# Nanobody mutations against a PaaI family thioesterase

The target is a PaaI family thioesterase from Actinomycetes.

Target sequence: MAVEPSGYAGPLDRTLGLVVTEASDREVVAEIEVTAKLMQAYGIVHGGVYCAINETVCSMGAALTVGLEHQVVGVSNHTRFIRAVREGRLTARARPVDRVGDHVTWQATITDDRGRVAAEGTVNLLRLTPQGAPEPATGRAAGSSAAG

Starting nanobody, numbered sequentially along the chain: EVQLVESGGGLVQPGGSLRLSCAASGRTSDIFIMAWYRQAPGKGRELVAGIILKSYTNYADSVKGRFTISRDNAKNTLYLQMNSLRPEDTAVYYCAAVTYFGPGFLINGPGNFDYWGQGTLVTVSS

Structure prediction before any mutation:
Amino acid sequence: MAVEPSGYAGPLDRTLGLVVTEASDREVVAEIEVTAKLMQAYGIVHGGVYCAINETVCSMGAALTVGLEHQVVGVSNHTRFIRAVREGRLTARARPVDRVGDHVTWQATITDDRGRVAAEGTVNLLRLTPQGAPEPATGRAAGSSAAG
Amino acid sequence: EVQLVESGGGLVQPGGSLRLSCAASGRTSDIFIMAWYRQAPGKGRELVAGIILKSYTNYADSVKGRFTISRDNAKNTLYLQMNSLRPEDTAVYYCAAVTYFGPGFLINGPGNFDYWGQGTLVTVSS
Repeated sequence: MAVEPSGYAGPLDRTLGLVVTEASDREVVAEIEVTAKLMQAYGIVHGGVYCAINETVCSMGAALTVGLEHQVVGVSNHTRFIRAVREGRLTARARPVDRVGDHVTWQATITDDRGRVAAEGTVNLLRLTPQGAPEPATGRAAGSSAAG
Repeated sequence: EVQLVESGGGLVQPGGSLRLSCAASGRTSDIFIMAWYRQAPGKGRELVAGIILKSYTNYADSVKGRFTISRDNAKNTLYLQMNSLRPEDTAVYYCAAVTYFGPGFLINGPGNFDYWGQGTLVTVSS
């Protein structure tokens, strides 16, 4: 039974089943079960799934690198597909590579149940200049139910 | 659904301490970030401190070194230990939570949080 908090970074991640288990400015770890919905036409995990995983874990790391008072956006994602996977669980681990001003680079490695590398990638991200993003004027007040 | 209930507020003299608690219930396994916000009379809500997953923490500059956020995963409870309290810390303190975290998220943006408690009043006065 998992008593520790873990979560989905966003709606796509929830749809895929990608769960973030650790997040810091030094490492982001996520896990995903290989299910039928992740397959390409010939029964191995679709290459796009690895791209999505790397995007999420690297983007999260970059956001933590720059600080949560700043936004980041993805600029590029270069993912290499190394080993076909048909079943089991994949684990992604992302770590920082470099930061030059507003440009942040993170790298991720995705391994199968046996610790073999299935994919790896590098994502470049950009810290956005604050544009006075509007603070919501109607933020939820005390006592209101959740947005649902 | 997630419900958040704060407790521990009250009247305290300057220099004193309080510990706030926020009990989370419902689908708490989906909670990715929890935070304390506060709202002084006539002001907007402002971030006090946030915690991501297990222990990655973020603090407003005005409270660094004085306040400590922590989370007891076994009890699904968020804490704020407030030391060296000042009159300007007087506010209603709110617990907040969100299920998603990604590159658009701003921890100091109240609209980024999906769930809120009803608040607990902290008054710092001699």

All structures and binding effects here are computed predictions, so experiments might show something different.

## CDR3 and CDR2

What does L106M, in the binder's CDR3, do? Predicted affinity stays about level. Leu106 lies against the target's Glu69, His70 and Gln71, and methionine keeps all but His70. The pose shifts, and the binder's Leu53 leaves target Glu22. The starting design remains the template, the running best on which each new design is built.

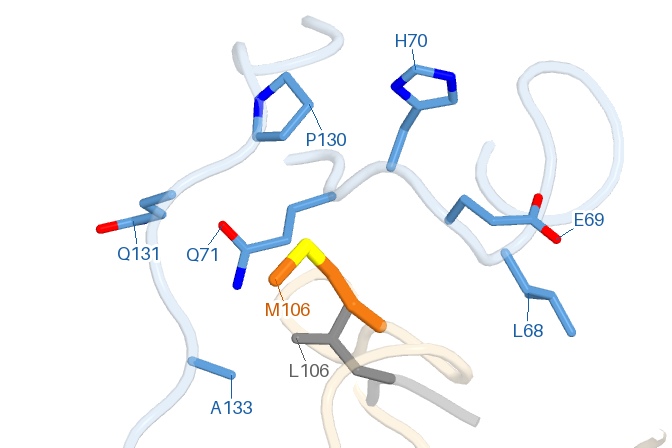
L106M near target Glu69, His70 and Gln71, with the old side chain gray, the new one orange and target residues blue. The close-ups each come from a single predicted structure, whose polar contacts are dashed; the description keeps to bonds found in a majority of the models.

How does F101I, also in CDR3, fare? Predicted affinity falls sharply, and the mutation is dropped. Phe101 forms a backbone-to-backbone hydrogen bond with target Ala9 and rests against the target's Met60, Leu64 and Leu68. With isoleucine, the binder cannot be placed reliably. A smaller, branched side chain probably covers this hydrophobic patch less well.

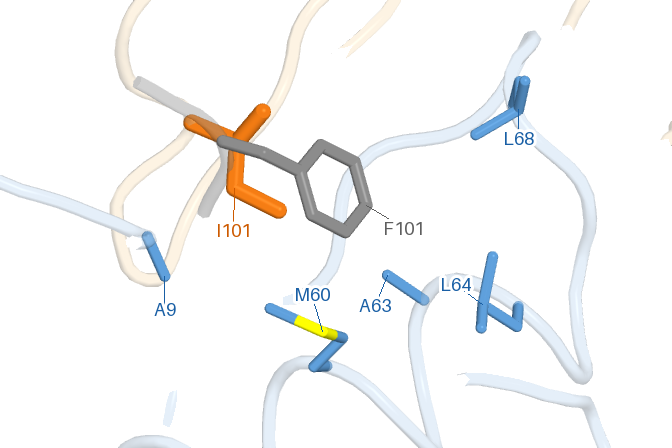
F101I beside target Ala9, Met60, Leu64 and Leu68.

What happens when L53F in CDR2 accompanies L106R in CDR3? The design is far inferior by the score, so neither is kept. In the template, Leu53 touches target Ser6 and Glu22, while Leu106 lies along the target's 69–71 loop. Arginine might seem suited to Glu69 there, but no dependable pose emerges, and the loss cannot be assigned to either mutation.

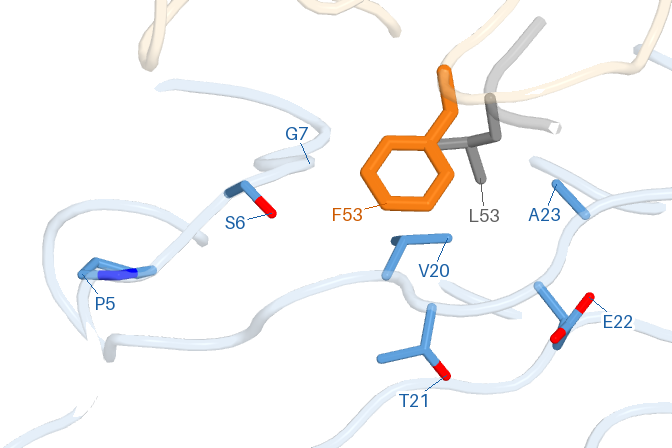
L53F with target Ser6, Val20 and Glu22.

What is the effect of F101D in CDR3? It is expected to reduce affinity greatly, and the template stands. The new pose is uncertain, but aspartate removes the ring and brings a charge to the target's Met60, Leu64 and Leu68. Burying a carboxylate without a polar partner is generally costly, which may contribute here.

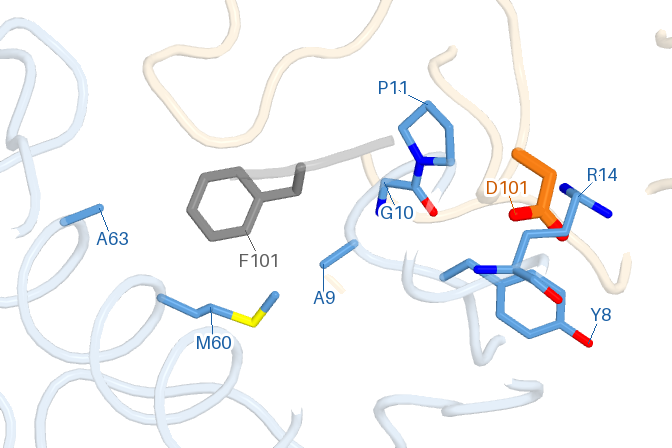
F101D laid onto the template's pose, near target Ala9, Met60 and Ala63.

How does N108F, further along CDR3, compare with the template? Predicted binding is much reduced, so Asn108 stays. It sits against target Glu69, whereas the phenylalanine design has no trustworthy pose. A small polar amide plausibly suits that acidic neighbor better than a bulky nonpolar ring.

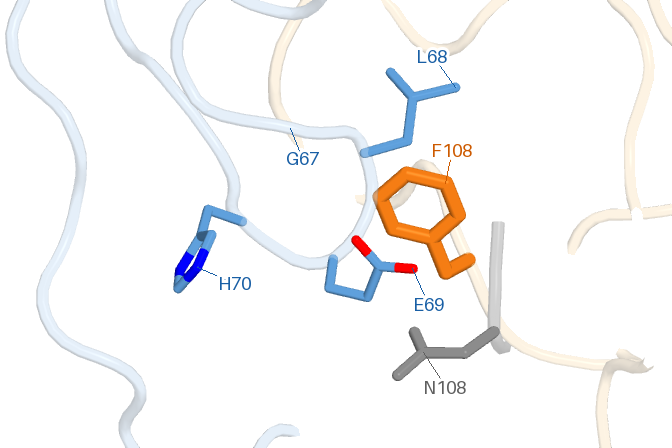
N108F laid onto the template's pose, near target Leu68, Glu69 and His70.

What follows from T99S in CDR3? Predicted binding is essentially unchanged, and the template keeps threonine. Both side chains only graze target Tyr8, so the missing methyl group appears to matter little, although the pose shifts and binder Leu53 loses contact with target Ser6.

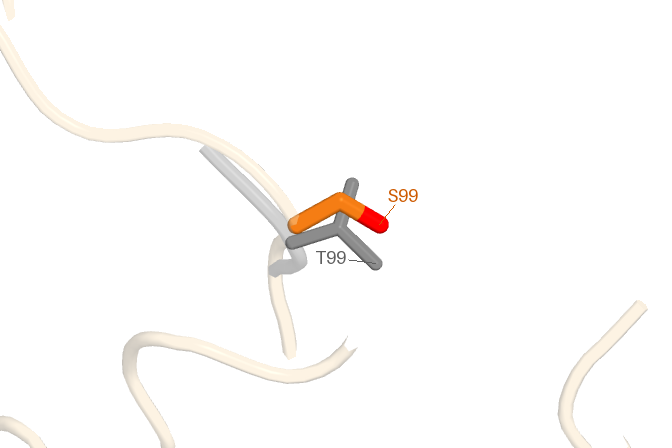
T99S, with no target residue close enough to draw.

How do the CDR3 mutations Y100L and D114E perform together? Predicted affinity falls, and both are discarded. Tyr100 lies along target Tyr8, Ala9, Gly10 and Pro11 and hydrogen-bonds to target Arg14, while Asp114 has no consistent target partner. Leucine's side chain cannot make that bond, so Y100L is the likelier cause, but the mutations are not separated and the new pose is unreliable.

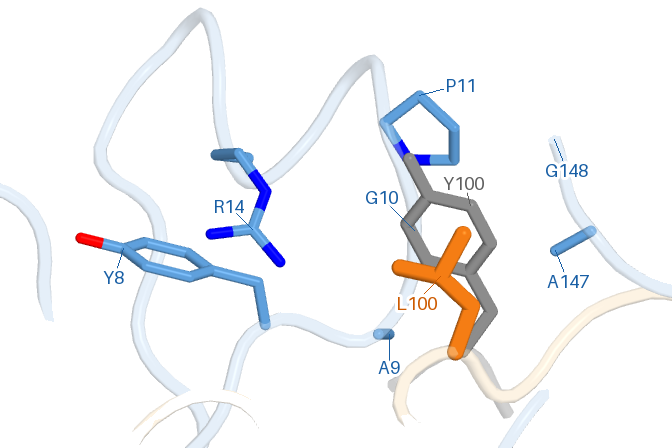
Y100L beside target Tyr8 through Pro11 and Arg14.

Where does F101L leave the design? It is inferior by the score and is not kept, though it loses less than F101I or F101D. No clear pose shows what replaces the ring's contacts with target Met60, Leu64 and Leu68. Since leucine is also hydrophobic, size and shape seem to matter too.

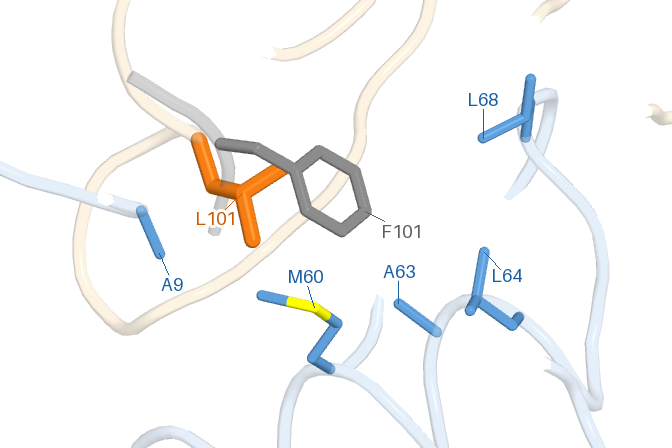
F101L with target Met60, Ala63, Leu64 and Leu68.

What does G109D do in CDR3? Predicted affinity rises, and this design becomes the template. Neither glycine nor aspartate holds a steady contact with the target, and binder Leu53 loses its contact with target Ser6. The contacts do not explain the gain.

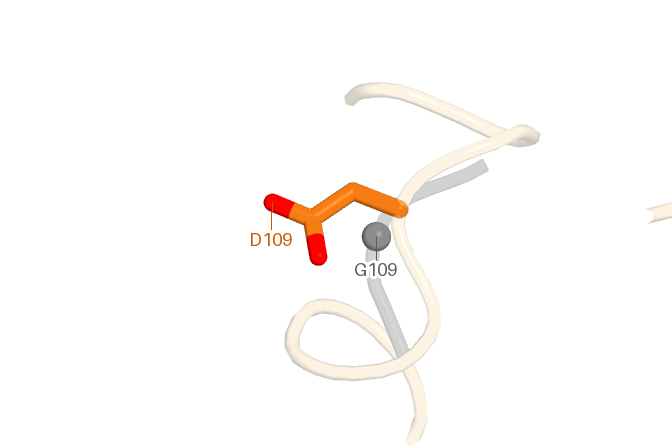
G109D, with no target residue near enough to show.

## Around the target's Val20 and Met60

How does F32Y in CDR1 affect the new template? Predicted binding is reduced, so Phe32 stays. Phenylalanine contacts target Gly7, Tyr8, Ala9 and Met60, and tyrosine exchanges Ala9 for Val20. The added hydroxyl may fit poorly in these largely nonpolar surroundings.

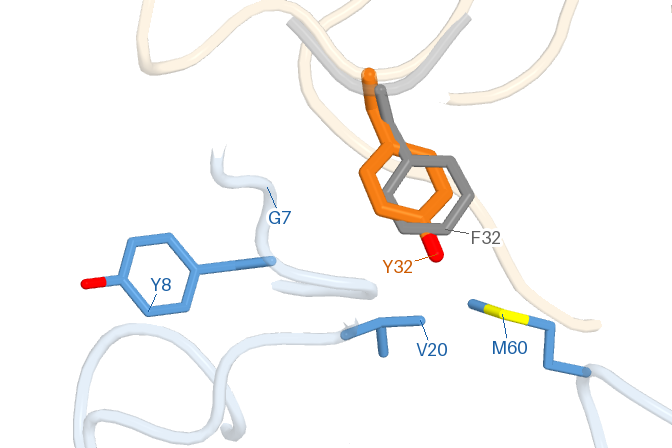
F32Y near target Gly7, Tyr8, Val20 and Met60, with the old binder laid onto the new pose.

What about L53N in CDR2? It is expected to reduce affinity and is set aside. In this template Leu53 rests on target Val20, whereas asparagine only brushes target Glu4, Pro5, Thr21 and Glu22. The pose shifts, and binder Tyr56 parts from target Ser24, suggesting that leucine's hydrophobic contact helps seat CDR2.

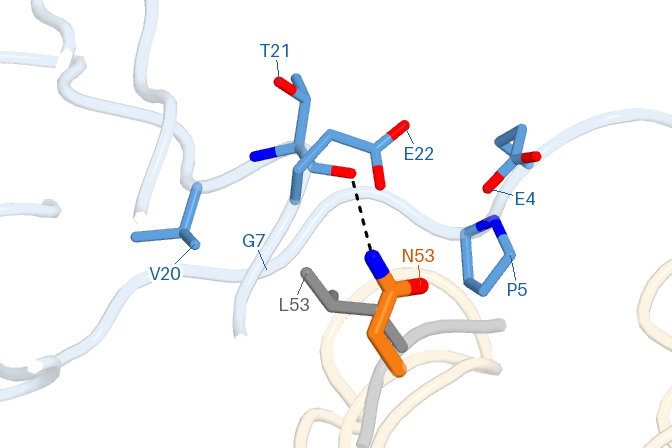
L53N among target Glu4, Pro5, Val20, Thr21 and Glu22.

What comes of F101W in CDR3? Predicted binding is improved, and the mutation joins G109D in the template. The backbone hydrogen bond with target Ala9 persists. Where phenylalanine meets target Met60 and Leu68, tryptophan covers Ser59, Met60 and Ala63 on the target's helix, and binder Ile107 gains contact with target Glu69. Given the losses with isoleucine, leucine and aspartate, this site appears to favor a broad aromatic surface.

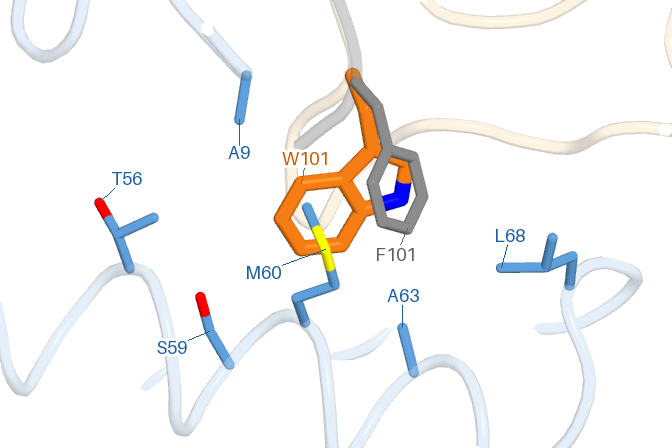
F101W near target Ala9, Ser59, Met60 and Ala63, with the old binder laid onto the new pose.

## The target's terminal segments and Glu69

How does K54R in CDR2 compare? Predicted affinity holds roughly steady, and the template keeps lysine. Either residue forms a salt bridge with target Glu4, which probably explains the similarity. Elsewhere, binder Phe32 picks up target Val20, while binder Ile107 loses target Glu69.

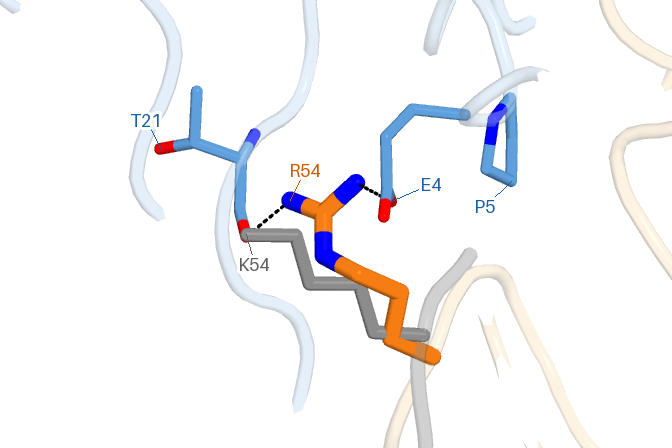
K54R with target Glu4, Pro5 and Thr21.

What results from pairing S29R in CDR1 with N58H in CDR2? The pair is expected to enhance affinity, and both enter the template. Ser29 only skims target Ser6, whereas Arg29 forms a backbone-to-backbone hydrogen bond with it. Asn58 hardly reaches target Glu69 in the preceding template, but His58 hydrogen-bonds to it and lies against both it and Leu68.

Nearby, binder Tyr56 gains contact with target Leu68, and binder Asn108 gains a hydrogen bond to Glu69 as binder Ile107 loses touch with that residue. Fuller engagement of this target loop may explain the gain, but neither mutation can be credited alone.

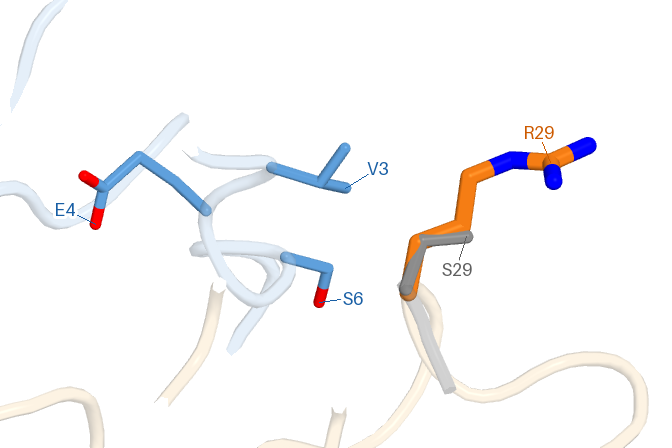
S29R beside target Val3, Glu4 and Ser6.

What does D109E do in CDR3? The design is about equal by the score, so Asp109 remains. Aspartate makes glancing contact with target Ser145, and glutamate has no lasting partner. With the charge preserved and so little contact, the extra length seems unimportant.

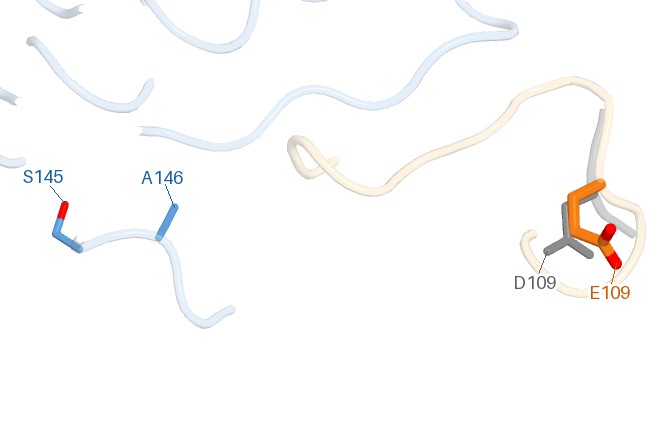
D109E near target Ser145 and Ala146.

How does D30Y in CDR1 fare? Predicted affinity falls, leaving the template as it is. Asp30 forms a salt bridge with target Arg14, while tyrosine merely grazes target Ser6. Binder Arg29 also loses its backbone bond to Ser6, and binder Phe32 and Leu53 lose target Ala9 and Val20, respectively. New contacts from binder Leu53, Lys54 and Pro103 to target Ser6, Pro5 and Ser59 apparently do not compensate.

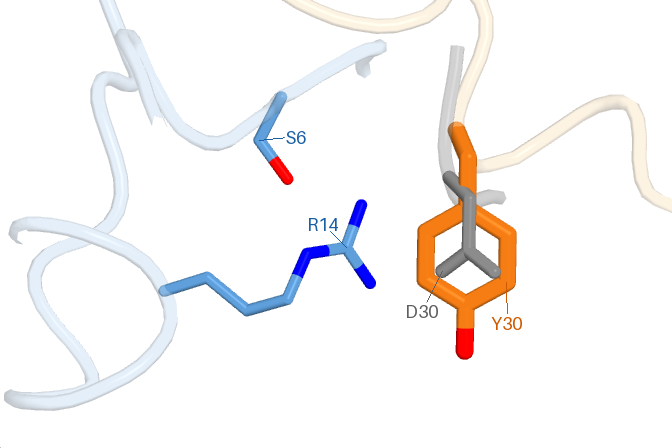
D30Y with target Ser6 and Arg14.

What happens with R29F in CDR1 plus Y100W in CDR3? Predicted binding is reduced, and neither is adopted. Phe29 keeps the backbone bond with target Ser6 and adds further hydrogen bonding to it. Trp100 only brushes target Ala9, giving up tyrosine's fit along Ala9, Gly10 and Pro11 and its hydrogen bond to target Arg14. This points toward Y100W, although no design isolates it.

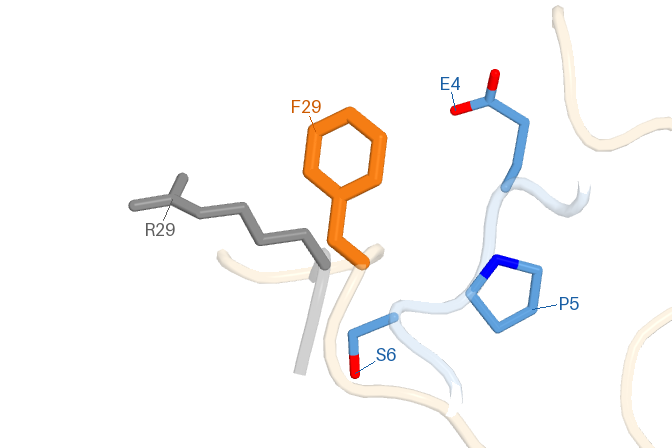
R29F beside target Glu4, Pro5 and Ser6.

## The whole interface

The best design carries S29R, N58H, F101W and G109D, and its predicted binding is greatly improved over the start.

Its sequence: EVQLVESGGGLVQPGGSLRLSCAASGRTRDIFIMAWYRQAPGKGRELVAGIILKSYTHYADSVKGRFTISRDNAKNTLYLQMNSLRPEDTAVYYCAAVTYWGPGFLINDPGNFDYWGQGTLVTVSS

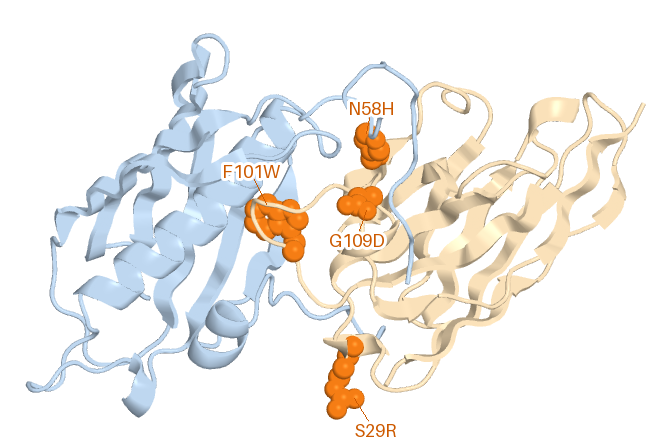
The final complex, with the target pale blue, the binder pale orange and side chains that differ from the start as orange spheres.

The predictions favor a large aromatic at binder position 101, with tryptophan against the target helix around Met60 the best of those tried. They also favor nonpolar Phe32 and Leu53 near target Val20, and an acidic Asp30 paired with target Arg14. Tyr100 bonds to the same arginine and seems worth keeping, though it is only changed alongside other mutations.

Along the target's 68–71 loop, the favored binder offers hydrophobic Ile52, Tyr56 and Ile107 to Leu68, polar His58 and Asn108 to Glu69, and backbone hydrogen bonds from Gly104 and Ile107. Binder Arg29 is supported only together with His58, and an acidic residue at 109 is preferred for reasons the contacts leave open.

Conservative mutations at binder positions 54, 99 and 106 make little predicted difference. The predictions argue against aliphatic or acidic residues at 101, added polarity at 32 or 53, a bulky nonpolar ring at 108, and giving up the salt bridge at 30.